# Side-chain chemistry of a minibinder against tRNA 2-thiouridine synthesizing protein A

How does a binder cover a surface where nonpolar side chains, an exposed loop and charged groups lie close together? Burying hydrocarbon is generally favorable, but a polar group that loses its water needs a new partner. This is the problem posed by tRNA 2-thiouridine synthesizing protein A from Pseudomonadota.

Target sequence: MADQTLNAQGLNCPLPILRAKKALKGMSAGQILEVQATDPGSVADFAAFCNQTGNELLASTTEGDLYKFEIKKK

Starting minibinder, 75 residues: MSRRGFRALRREFMRELERRLPDLPESVRIVRRTLSLEQFMRVMRAAAPSGSPAAIRRAMRRFLRAVMRELEALR

The predicted pose of the binder on its target:
């Protein structure tokens, strides 16, 4: 179960990334953020974001038009 | 608007972010890396379906304000 949930549905690149960056800034190391997005570019964006920032991408799933990411704060 | 026109407009968009937010270079760099030309064109076309240059420029200014708001929240 995630410690925080970010609803980024309806937001276009790069807004979901910026929202996630803000949410993670307020979290403690080891906590998990769930992100919900509808922009299909989010899959590549969140993979790159986590690689660049050192946060761990625990899950990346797609259900129809809904993309879900679980990110563990470093 | 041509692909070259969108590239120039995206360059203008990025310059304005850099000019207005010199204190947030990491966050502006993230925008530059995630907002490719193809993604920029997709956003502009969706926001300005007429495709007229005036409508596209208005869409760009609205998008700039939205991205600025999110970047400012990172301060």
């Amino acid at each position: 179960m995630a410690d925080q949930t970010l609803n980024a549905q309806g937001l276009n690149c790069p807004l979901p990334i910026l929202r996630a960056k803000k949410a993670l800034k307020g979290m403690s190391a080891g906590q998990i953020l769930e992100v919900q997005a509808t922009d299909p570019g989010s899959v590549a964006d969140f993979a790159a974001f986590c690689n660049q920032t050192g946060n761990e991408l625990l899950a990346s799933t797609t259900e129809g038009d809904l993309y879900k990411f679980e990110i563990k704060k470093k | 608007m041509s692909r070259r026109g969108f590239r120039a407009l995206r360059r203008e968009f990025m310059r304005e972010l850099e000019r207005r937010l010199p204190d947030l270079p990491e966050s502006v760099r993230i925008v530059r890396r995630t907002l490719s030309l193809e993604q920029f064109m997709r956003v502009m076309r969706a926001a300005a379906p007429s495709g007229s240059p005036a409508a596209i420029r208005r869409a760009m200014r609205r998008f700039l304000r939205a991205v600025m708001r999110e970047l400012e929240a990172l301060r």

The target site comprises the loop residues N12, C13 and P14, the nonpolar helical residues L15, I17, L18 and F49, and charged neighbors such as R19, K21, D39 and D45. All structures and outcomes here are computed predictions, and none has been checked by experiment. Each step makes one mutation in the template, meaning the best binder design so far.

Step 1. Probably, L35→F leaves the binder holding the target more tightly. The leucine, in the loop between binder helices 2 and 3, touches target C13, while the larger phenylalanine also reaches P14. Elsewhere, binder Q39 gains a hydrogen bond to target D45 and binder F63 meets target N12 and C13, though binder T34 leaves D45. Fuller coverage of the target loop may explain the gain. F35 enters the template.

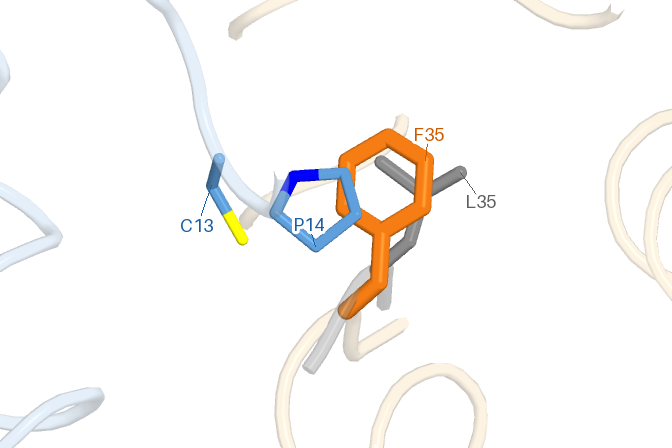
L35→F beside target C13 and P14, with the old side chain gray, the new one orange and target residues blue. These views use one predicted model apiece and draw its polar contacts as dashes; a bond that most other predictions lack is treated as absent in the text.

Step 2. Consider F63→H: probably far tighter than the template. On helix 4, phenylalanine lies across target N12, C13, P14 and L15. Histidine keeps only the packing against L15 but forms a hydrogen bond to the backbone of C13, and binder A66 also settles against L15. The likely lesson is that a polar partner for the loop backbone is worth more here than broad nonpolar contact. H63 is carried forward.

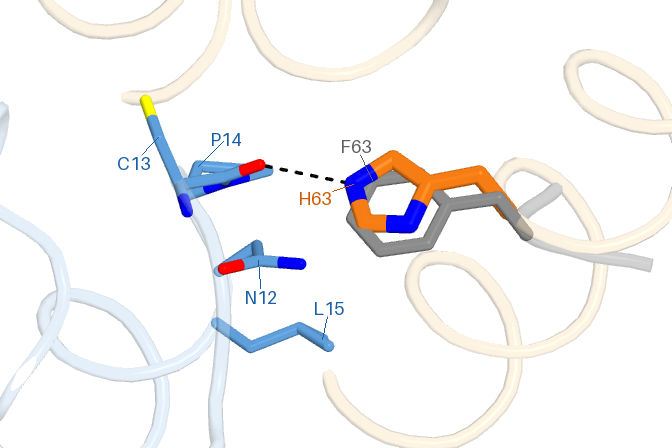
F63→H with target N12, C13, P14 and L15.

Step 3. All told, the V67→M variant is predicted to bind more weakly. This helix 4 valine rests on target P14, and methionine extends to L15 as well. Binder A66 loses its own contact with L15, while binder E26 picks up target K21. The longer, more flexible chain may crowd a space that valine already fills. V67 stays.

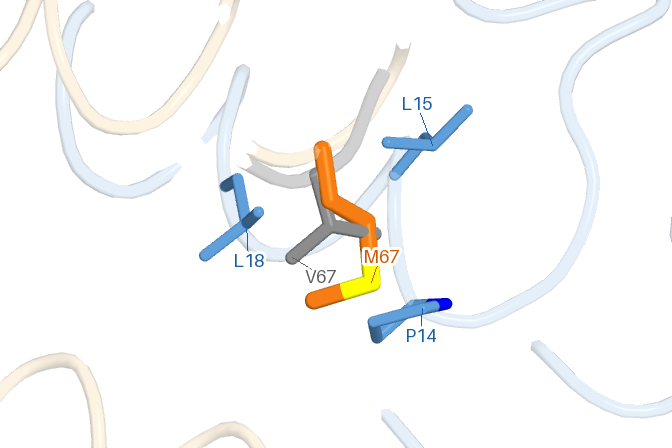
V67→M with target P14, L15 and L18.

Step 4. For predicted binding, R29→G is inconsequential. The arginine on helix 2 only grazes target Q52, and glycine makes no lasting contact, so there seems to be little to lose. The template keeps R29.

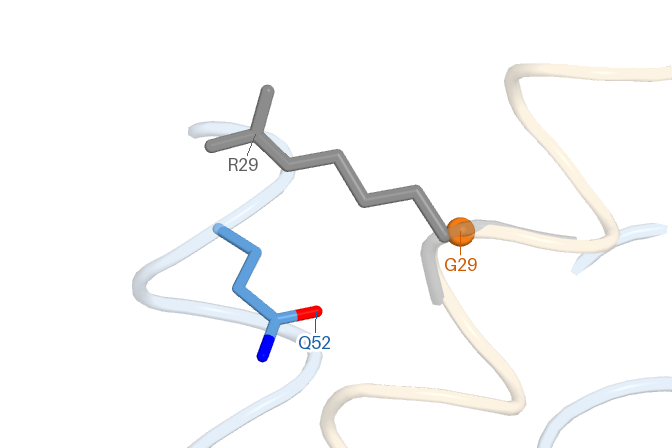
R29→G near target Q52.

Step 5. L71→H probably loosens the binder's hold. Both side chains reach target L18 from helix 4, but with histidine, binder L74 loses its packing against target K21 and its backbone hydrogen bond to K25. A new contact between binder E26 and target K21 does not appear to compensate. A polar ring is plausibly a poor match for leucine and unsettles the end of the helix. L71 is retained.

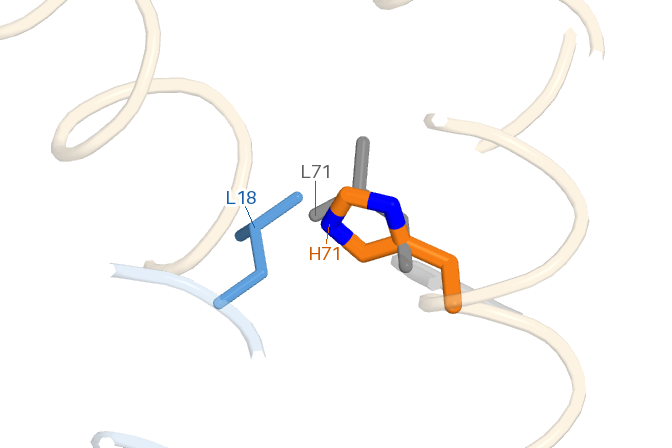
L71→H beside target L18.

Step 6. Take I30→F: probably looser than the template. Isoleucine on helix 2 touches target K21 and F49, whereas phenylalanine keeps F49 and trades K21 for I17 and L18. Binder V31, A73 and L74 lose contact with target P14, K22 and K21, respectively. Losses on both helices suggest that the bulky ring shifts how the binder sits. I30 remains.

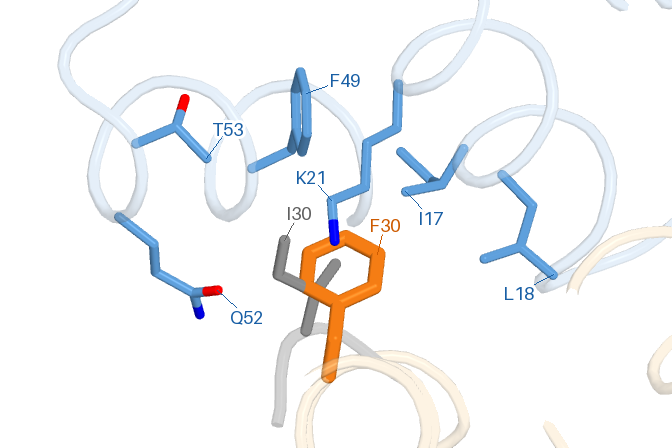
I30→F among target I17, L18, K21 and F49.

Step 7. Overall, the A66→R variant is expected to bind about as well as the template. Alanine and arginine both lean on target L15 from helix 4, and the added charge finds no partner. The mutation is not kept.

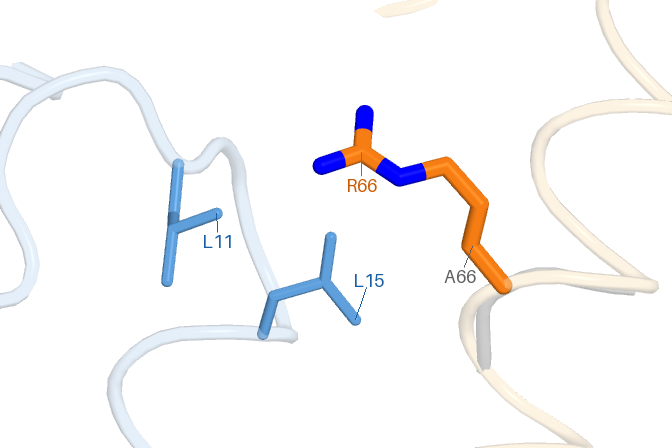
A66→R with target L11 and L15.

Step 8. For modelled binding, the reversal F35→L makes little difference. Leucine now touches both target C13 and P14, as phenylalanine does, and binder T34 also meets P14. In the starting design leucine reached only C13, so the advantage of the ring seems to depend on its surroundings. F35 stays in the template.

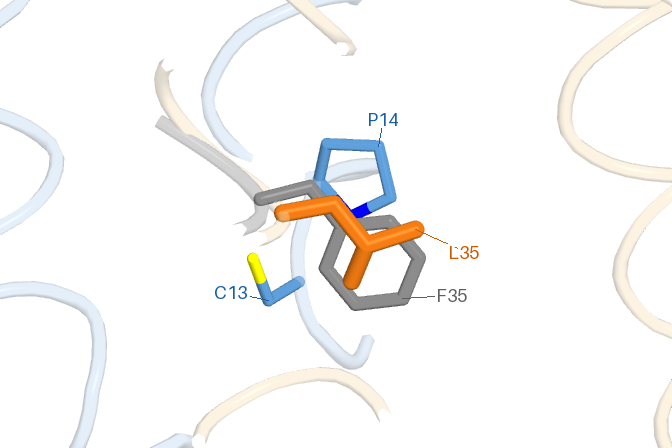
F35→L beside target C13 and P14.

Step 9. Probably, A66→S leaves binding about as tight as before. Serine preserves the contact with target L15, and its hydroxyl adds no hydrogen bond to the target. The template keeps alanine.

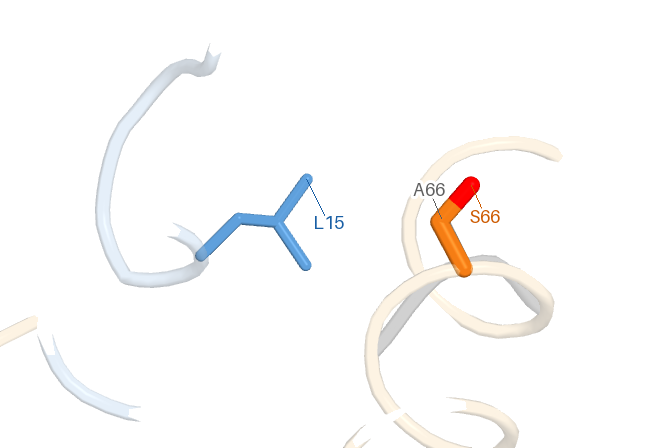
A66→S beside target L15.

Step 10. Consider E26→R: probably indistinguishable from the template. The helix 2 glutamate merely brushes target K21, and arginine has no persistent target contact. Tolerance of a charge reversal suggests that attraction to this lysine contributes little. E26 remains.

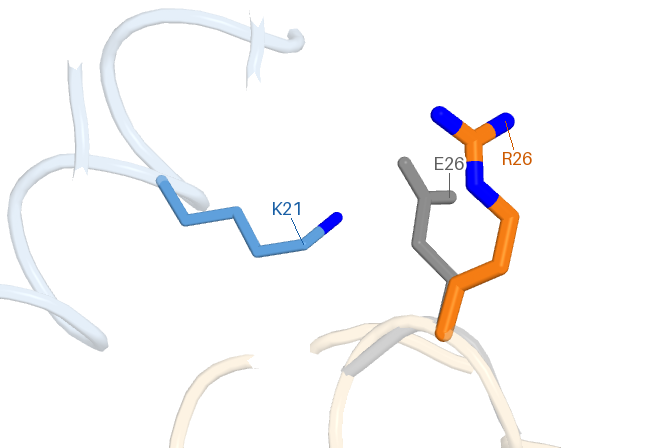
E26→R near target K21.

Step 11. All told, the T34→R variant is predicted to bind much like the template. At the end of helix 2, threonine touches target I17. Arginine instead lies against target D45 and A48 and forms a salt bridge with D45, while binder Q39 loses its hydrogen bond to the backbone of target G41. These gains and losses may cancel, and arginine is not adopted.

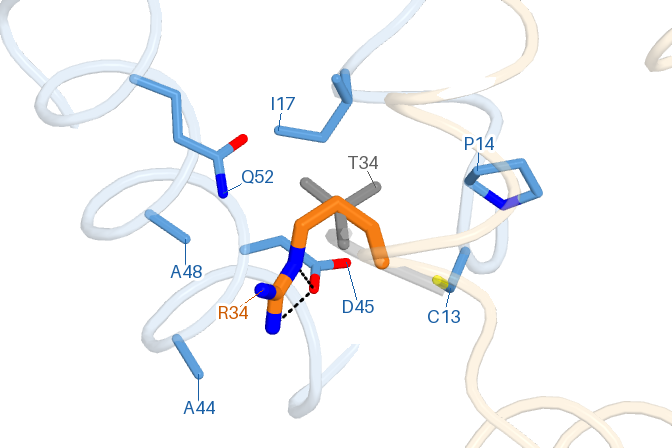
T34→R with target residues including I17, D45 and A48.

Step 12. For predicted binding, T34→V is beneficial. Valine has nearly the shape of threonine, with a methyl in place of the hydroxyl. It keeps the contact with target I17 and adds packing against D45. A compact nonpolar group is presumably easier to bury beside isoleucine than a hydroxyl that must shed water. V34 joins the template.

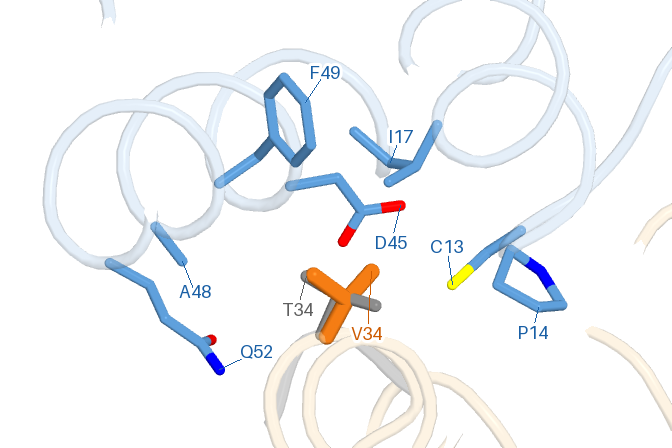
T34→V with target residues including P14, I17, D45 and F49.

Step 13. With V34 in place, F35→L probably leaves the binder's hold about the same. Either side chain covers target C13 and P14, and with leucine, binder H63 also touches P14. Covering this loop seems to matter more than having an aromatic ring. F35 is retained.

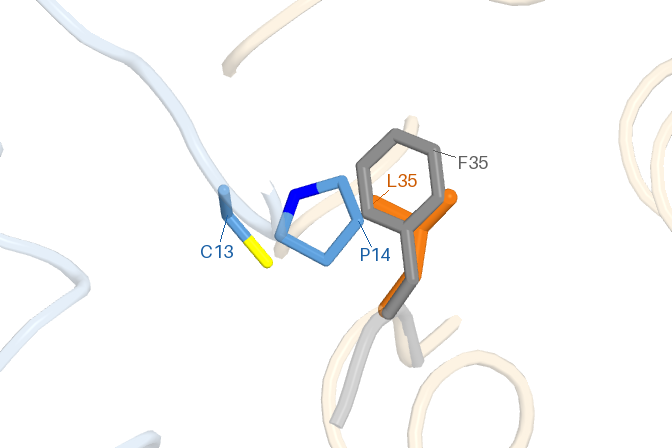
F35→L with target C13 and P14.

Step 14. Take A66→L: probably on a par with the template. Leucine contacts target L15 just as alanine does, and a new hydrogen bond from binder R33 to target N51 brings no evident benefit. Position 66 thus appears indifferent to both size and polarity among the residues tried. A66 stays.

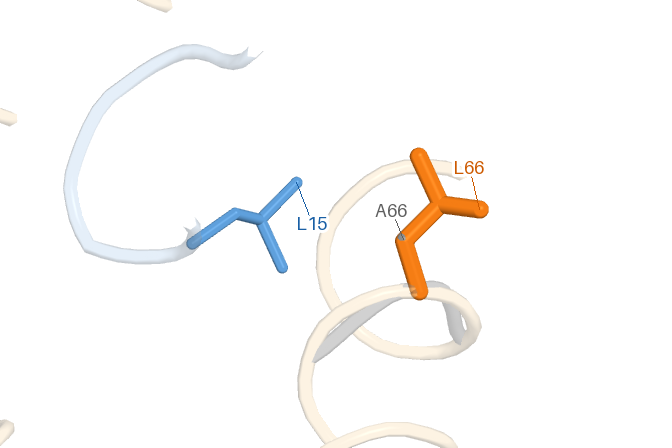
A66→L beside target L15.

Step 15. On balance, the F35→Y variant is expected to bind more weakly. Tyrosine still covers target C13 and P14, but binder V31 loses contact with P14. Since both leucine and phenylalanine fit here, the added hydroxyl is the likely cause, through either its bulk or the cost of burying it. The template keeps F35.

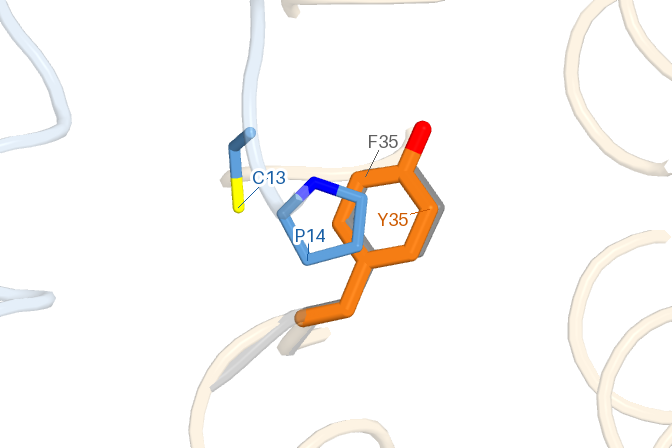
F35→Y beside target C13 and P14.

Step 16. For computed binding, E70→S has little consequence. Glutamate on helix 4 lies against target L15, L18 and R19 and forms a salt bridge with R19. Serine retains only L18, while binder A73 gains a backbone hydrogen bond to target K22. The contacts do not fully explain this tolerance, although salt bridges open to water often contribute little. E70 remains.

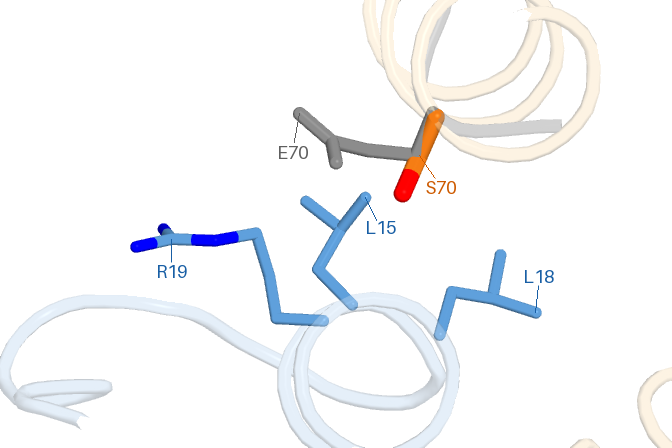
E70→S with target L15, L18 and R19.

The best design overall carries L35→F, F63→H and T34→V. It is predicted to bind far better than the start, and its interface is modelled with confidence.

Final sequence: MSRRGFRALRREFMRELERRLPDLPESVRIVRRVFSLEQFMRVMRAAAPSGSPAAIRRAMRRHLRAVMRELEALR

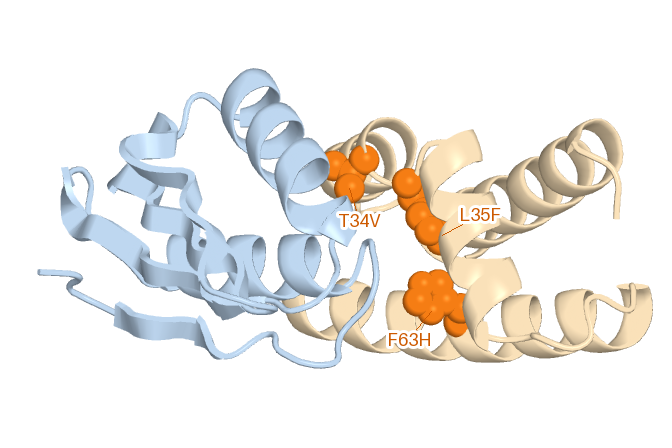
The final complex, with the target pale blue, the binder pale orange and the side chains that differ from the start shown as orange spheres.

What does this target want from a binder? The predictions most strongly favor histidine at binder position 63, where it hydrogen-bonds to the backbone of target C13. Around it they favor nonpolar side chains of fitting size: phenylalanine at 35 over target C13 and P14 (or leucine, once H63 is present), valine at 34 against target I17, isoleucine at 30 against target K21 and F49, valine at 67 on target P14, and leucine at 71 on target L18. Binder Q39 and R42 supply polar links to target D45 and D39, respectively, though neither position is varied here.

The predictions disfavor extra bulk, as with phenylalanine at binder position 30 or methionine at 67, and polar groups in nonpolar contacts, as with tyrosine at 35 or histidine at 71. The mutations tried at 26, 29, 66 and 70 matter little. Neither adding a salt bridge at 34 nor removing one at 70 clearly changes predicted binding, so the models favor attending first to the loop backbone and to snug nonpolar packing.